The target is a bacterial toxin of the BrnT family, or possibly one domain of it.

Target sequence: MKIESFVWDDKNIEHISHHGVNPDEAEEIFISKYFLLKTRQDRYMAFGKTFAGRYLIVVFEFLESARGIQVITARDMDEKEKKLYRRKLKL

Its site includes a helical stretch with acidic D24, E27 and E28 beside hydrophobic F30 and I31. Around these lie the strand residue F6 and loops holding M1 to E4, S32 to Y34, and F51 and A52.

The binder is a 92-residue minibinder that starts as: MELTEEQIELAMKVYRRSLKRLLRSAKEKYGEGRPDLAARIKEGGGDEEAVEEAIRFLESIYDKMDPEDRDLLRRAKIAYELWKEAKAAAAQ

Here is the predicted structure of the unmutated complex.
């Protein structure tokens, strides 16, 4: 699995802004210890932390023609999700 | 933290893109700019001296920057340090 680029459109940028998340924060979690859960419709949830320590879930799809991803949405983890994250990464 | 090759490349793209963005907007927003450095900094790498000078320049106008740009600079510096650490480790 290779994440070489991110594809953003104005709709998805606006969508994550409603959660107070900007594209930079969403991309940062992929430079951290993160894990993935596959969801419906060939989408994935990435559980990770920003550089500032913010716990995010980023929902994305892999792009066939580019070895990158398109972010669909991003939001803060809730407490159950933080517990799952810590357990999966043995933190 | 050990970064994979993919993560090292992503960290490089992150700090270079962020610095270019800050440099390109600085003159219009704050009255001081270095578009020459923005042109030298490529997402593909190289010219670490331009990167270092860009950081020094942005730090020199830090007190003029709005909170979002200050945050972006801090994020860029973190990504840069992660990249440097990983490159040094790979050279061992």
């Amino acid at each position: 699995m290779k994440i070489e680029s991110f594809v953003w459109d104005d709709k998805n940028i606006e969508h994550i802004s409603h959660h107070g998340v900007n594209p930079d924060e969403a991309e940062e979690i992929f430079i951290s210890k993160y894990f993935l859960l596959k969801t419906r419709q060939d989408r994935y949830m990435a559980f990770g932390k920003t550089f500032a320590g913010r716990y995010l879930i980023v929902v994305f799809e892999f792009l066939e023609s580019a070895r990158g991803i398109q972010v669909i949405t991003a939001r803060d983890m809730d407490e159950k999700e933080k517990k799952l994250y810590r357990r999966k990464l043995k933190l | 933290m050990e970064l994979t090759e993919e993560q090292i490349e992503l960290a490089m793209k992150v700090y270079r893109r962020s610095l270019k963005r800050l440099l390109r907007s600085a003159k219009e927003k704050y009255g001081e700019g270095r578009p020459d450095l923005a042109a030298r900094i490529k997402e593909g790498g190289g010219d670490e001296e331009a990167v270092e000078e860009a950081i020094r320049f942005l730090e020199s106008i830090y007190d003029k920057m709005d909170p979002e740009d200050r945050d972006l600079l801090r994020r860029a510096k973190i990504a840069y340090e992660l990249w440097k650490e990983a490159k040094a480790a790979a050279a061992q």

Its helix 1 runs from the target's N-terminal residues past I31 to the acidic patch, while its helix 4 faces the target's E28 and F51. The structures and outcomes here all come from computation, with nothing measured in a lab. Each round is compared with the baseline, the best design so far.

## Round 1: positions 7, 10, 72 and 75

Four mutations come together: Q to M at position 7, L to A at 10, L to Y at 72 and R to Q at 75. The set is predicted to be very harmful, and no reliable complex emerges. In the baseline, binder Q7 hydrogen-bonds to the backbone of target F30 and S32, L10 nestles against F6, F30 and I31, L72 only grazes D24, and R75 forms a salt bridge with E28. Polar and hydrophobic contacts are disturbed at once, so no single mutation can be blamed.

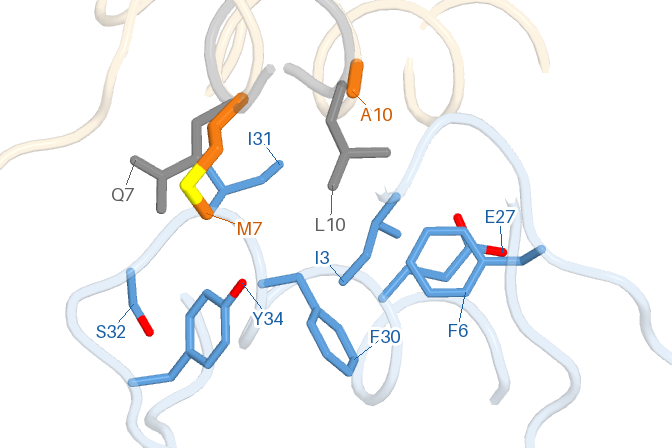
Q to M at 7 and L to A at 10, overlaid on the earlier pose near target F6, F30, I31 and S32, with old side chains gray, new ones orange and target residues blue. Here and below, any dashes link polar atoms that lie close in one sampled model; a bond that most other predictions lack is treated as absent in the text.

## Round 2: position 6

E to L at position 6, in helix 1, is predicted to be harmful. The glutamate lies against target K2 and I3 and hydrogen-bonds to the I3 backbone, whereas leucine keeps only a nonpolar contact with I3. Binder L3 also loses target I31, though binder R17 gains a salt bridge to D24. The lost hydrogen bond probably helps hold this end of the helix.

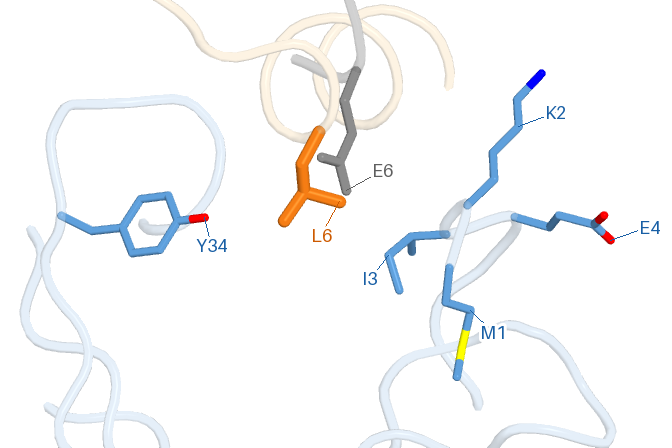
E to L at 6, beside target K2, I3 and E4.

## Round 3: position 75

The prediction for R to L at position 75 is very harmful, with no dependable placement of the binder. This helix 4 arginine both rests against target F51 and pairs with E28. Leucine offers a hydrophobic surface but no charge, which plausibly leaves E28 without a polar partner in this baseline.

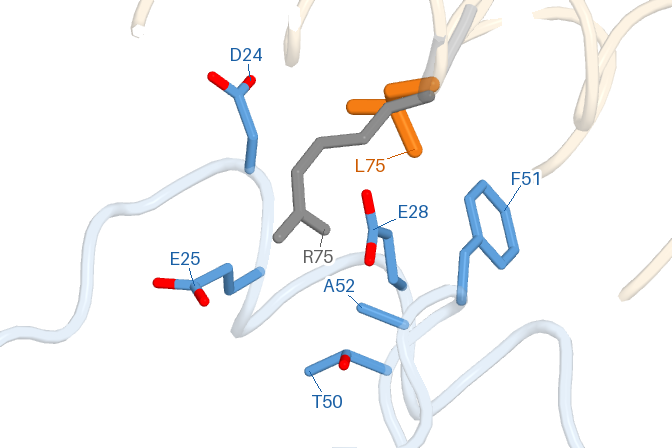
R to L at 75, overlaid on the earlier pose near target E28 and F51.

## Round 4: position 78

I to L at position 78, in helix 4, is predicted to be harmful. Both residues touch target F51, so the contacts do not explain the loss. Shape may matter, since isoleucine branches nearer the backbone than leucine does.

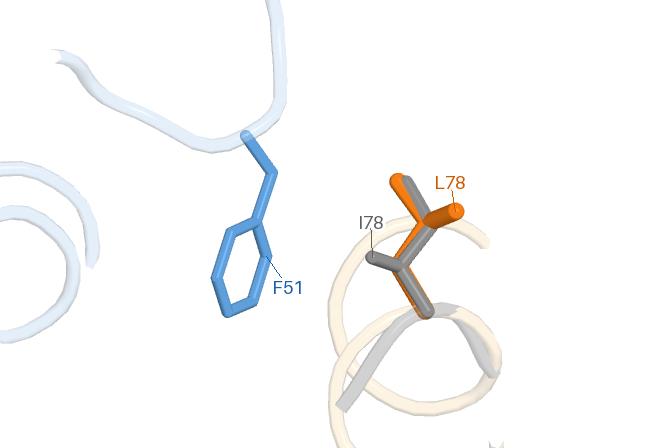
I to L at 78, next to target F51.

## Round 5: position 79

Changing A to R at position 79 is predicted to be very harmful, leaving the binder's position uncertain. The alanine sits against target F51 from helix 4. A long, charged side chain probably cannot fit where a methyl group meets that ring.

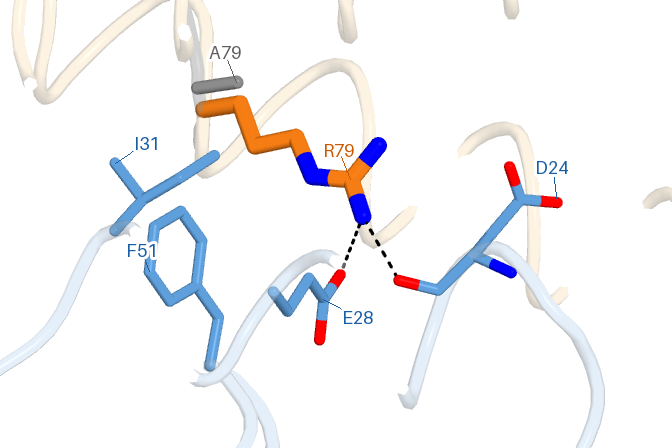
A to R at 79, with target E28, I31 and F51.

## Round 6: positions 6 and 21

E to L at position 6 and R to K at position 21 are together predicted to be harmful. Binder L6 touches target I3 and I69, again without the backbone hydrogen bond. In helix 1, K21 keeps the positive charge but not arginine's salt bridge to target D24, perhaps because it is shorter. The binder shifts: its M1 leaves target S32 and K33, its L3 moves from I31 to Y34, and its L82 reaches I31. Because L6 is harmful alone, lysine's share is unclear.

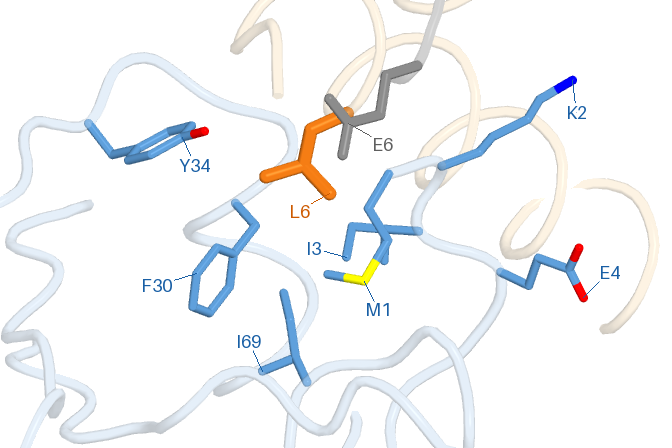
E to L at 6, near target I3, Y34 and I69.

## Round 7: positions 6, 7, 10 and 79

This round combines E to V at position 6, Q to E at 7, L to V at 10 and A to L at 79. It is predicted to be very harmful and yields no trustworthy complex. Valine cannot make binder E6's side-chain hydrogen bond, and a charged glutamate lacks Q7's amide donor. V10 has less reach toward target F6, F30 and I31, while L79 may crowd F51. Any of these could contribute.

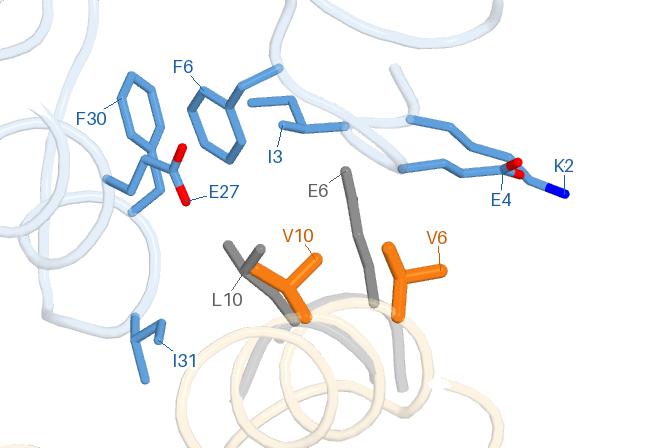
L to V at 10 and E to V at 6, overlaid on the earlier pose near target I3, F6, F30 and I31.

## Round 8: positions 10, 13, 17 and 78

L to Q at position 10, K to E at 13, R to V at 17 and I to T at 78 make a combination predicted to be very harmful. The binder finds no well-defined placement. Glutamine brings a polar group to the target's hydrophobic patch, and threonine changes the contact with F51. Helix 1 also gives up K13, which hydrogen-bonds to the target's E4 backbone, and R17, which pairs with E27. These effects cannot be separated here.

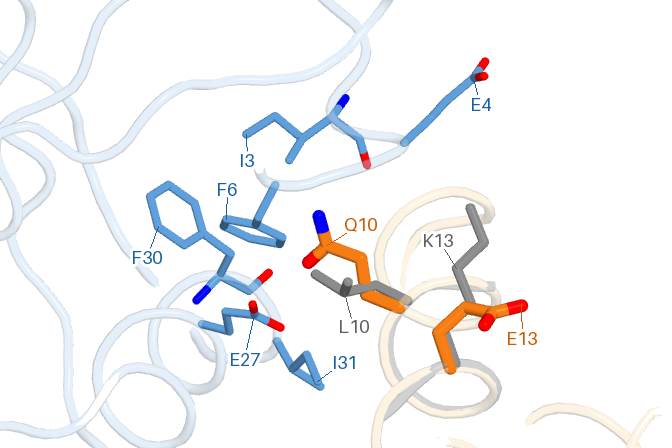
L to Q at 10 and K to E at 13, overlaid on the earlier pose near target E4, F6, F30 and I31.

## Round 9: positions 3, 6, 10 and 79

The mutations are L to I at position 3, E to A at 6, L to E at 10 and A to K at 79. Jointly they are predicted to be very harmful, and the complex is unreliable. The binder's loop residue L3 normally touches target I31, and alanine removes E6's hydrogen-bonding group. Charges also land where binder L10 and A79 meet hydrophobic surfaces. Burying charge is costly and a likely cause, though nothing isolates it.

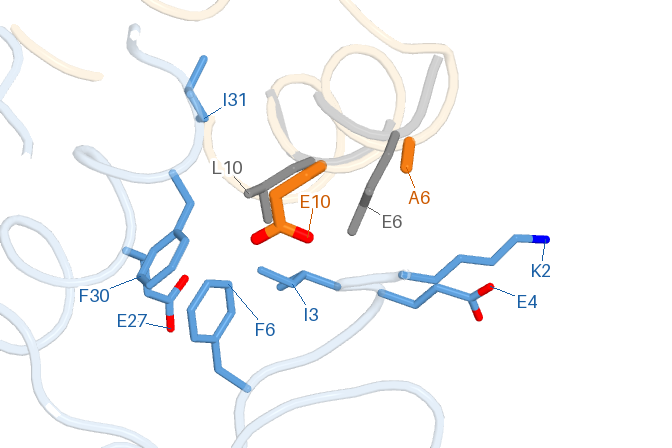
L to E at 10 and E to A at 6, overlaid on the earlier pose near target I3, F6, F30 and I31.

## Round 10: position 75

R to Y at position 75 is predicted to be very harmful, with no settled binding arrangement. A ring could in principle suit target F51, but tyrosine cannot replace arginine's salt bridge to E28. As with leucine, this baseline seems to depend on that pairing.

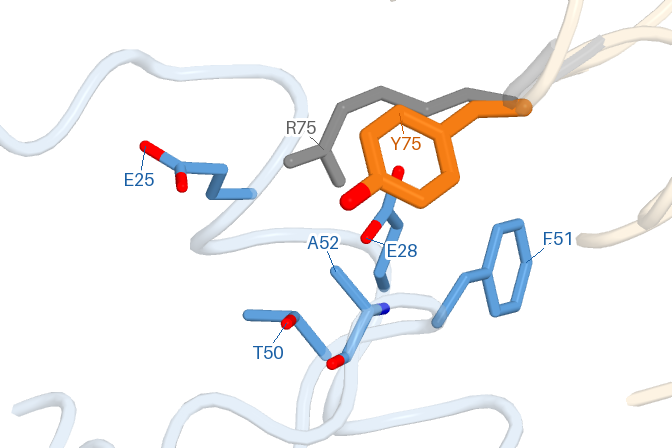
R to Y at 75, overlaid on the earlier pose near target E28, F51 and A52.

## Round 11: position 78

On its own, I to T at position 78 is predicted to be helpful, and it enters the baseline. Threonine touches target F51 just as isoleucine does, so the contacts leave the gain unexplained. It keeps the early branch that leucine lacks while being smaller, which may suit the fit. Its presence in round 8 shows how a group can mask a useful mutation.

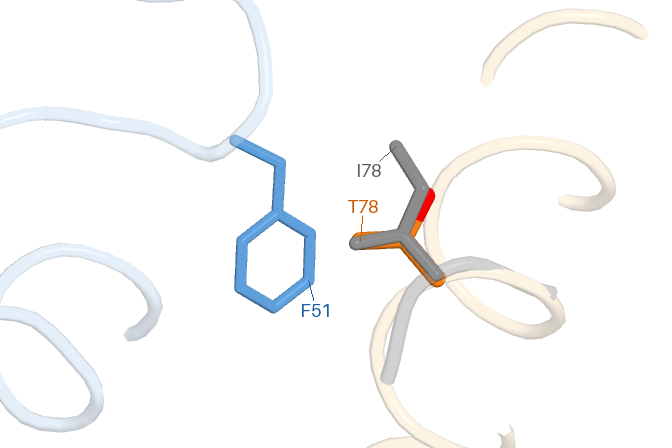
I to T at 78, next to target F51.

## Round 12: position 8

I to M at position 8 is predicted to be helpful and is carried forward. Neither side chain at this helix 1 position keeps a lasting contact with the target. Methionine generally favors helices more than isoleucine does, so the benefit may arise within the binder.

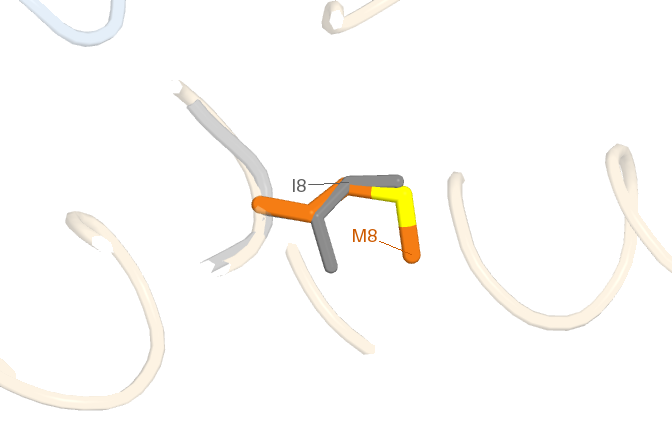
I to M at 8, with no target residue close enough to draw.

## Round 13: positions 18 and 46

Pairing S to Y at position 18 with G to P at position 46 is predicted to be helpful, and both join the baseline. Serine makes no lasting target contact from helix 1, but tyrosine lies against target D24 and hydrogen-bonds to E28. Binder R17 also gains a salt bridge to D24. Position 46 stays off the interface, where proline may stiffen its loop. The new contacts make Y18 the likelier contributor, but it is not tested alone.

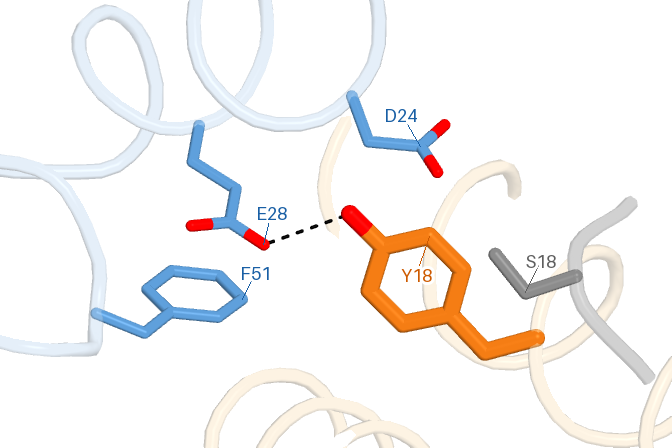
S to Y at 18, with target D24, E28 and F51.

## Round 14: position 21

For R to E at position 21, the predicted effect is very harmful. Arginine's salt bridge to target D24 disappears, and glutamate finds no steady partner. A negative charge facing this acidic patch probably adds repulsion to the lost attraction.

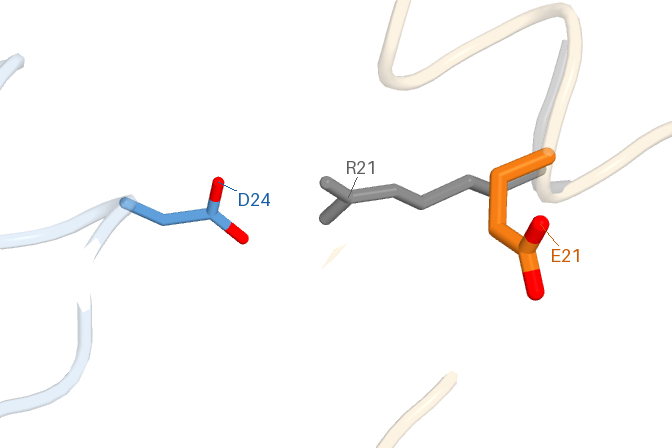
R to E at 21, near target D24.

## Round 15: position 11

A to I at position 11 is predicted to be very harmful, and the binder no longer docks convincingly. The alanine in helix 1 lies directly against target I31. Although isoleucine is hydrophobic too, its bulk probably prevents the helix from approaching so closely.

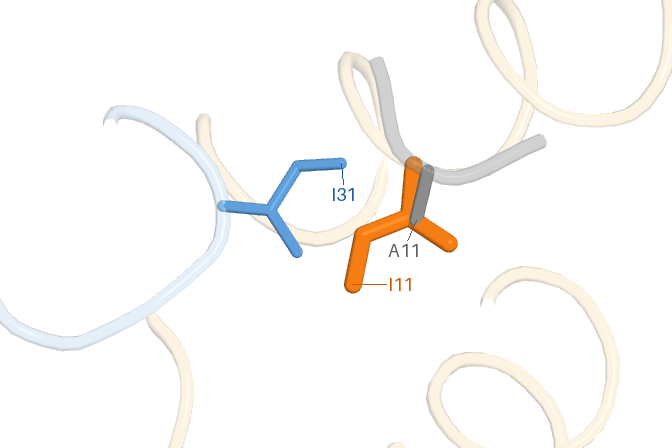
A to I at 11, beside target I31.

## Round 16: positions 1, 9, 13 and 75

M to W at position 1, E to K at 9, K to R at 13 and R to F at 75 are collectively predicted to be helpful, and all are kept. Binder W1 retains the contacts with target S32 and K33, and position 9 remains off the interface. R13 loses the hydrogen bond to the target's E4 backbone and only brushes F6. F75 gives up the E28 salt bridge and rests against F51 and A52, while binder L82 loses F51.

Why is losing R75 tolerated here, unlike in rounds 3 and 10? Binder Y18 now supplies a polar partner for E28, which may free position 75 to be hydrophobic. That is an inference, and none of the four mutations can be credited individually.

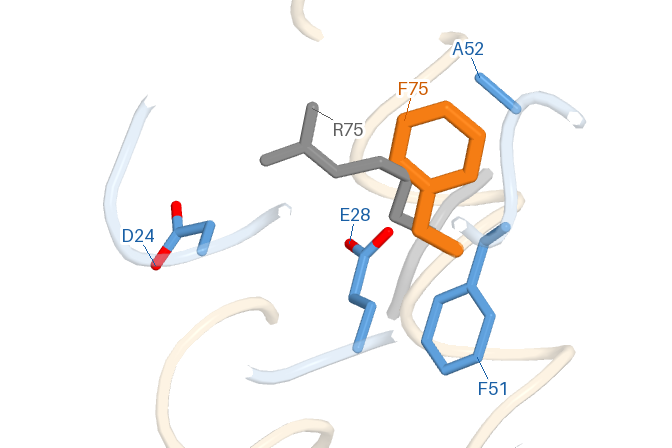
R to F at 75, with target E28, F51 and A52.

## What the target wants

The best design carries W1, M8, K9, R13, Y18, P46, F75 and T78, and its predicted interface is far better than the starting one.

Final sequence: WELTEEQMKLAMRVYRRYLKRLLRSAKEKYGEGRPDLAARIKEGGPDEEAVEEAIRFLESIYDKMDPEDRDLLRFAKTAYELWKEAKAAAAQ

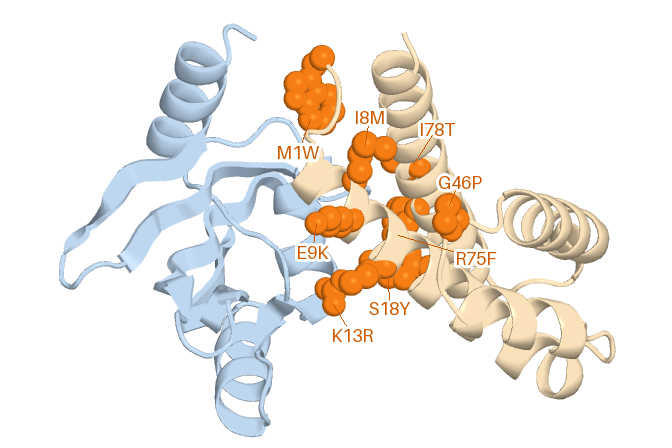
The final complex, with the target pale blue, the binder pale orange and side chains that differ from the start as orange spheres.

The predictions favor a close hydrophobic fit around target F6, F30 and I31, made by binder L3, L10, A11 and V14, with position 11 kept small. Beside it, they favor polar E6 and Q7 bonding to the target's backbone, even though E6 sits near the like-charged E4. The evidence for Q7 and L10 comes only from grouped mutations, and L3 and V14 are never varied alone.

At target D24, E27 and E28, the predictions favor arginines at binder positions 17 and 21 and a polar partner for E28, either R75 or apparently Y18. Against target F51, they favor alanine at 79 and threonine at 78, with phenylalanine at 75 accepted in a design that has Y18. They argue against bulk at 11 or 79, leucine at 6 or 78, negative charge at 21, and removing R75 while E28 has no other partner.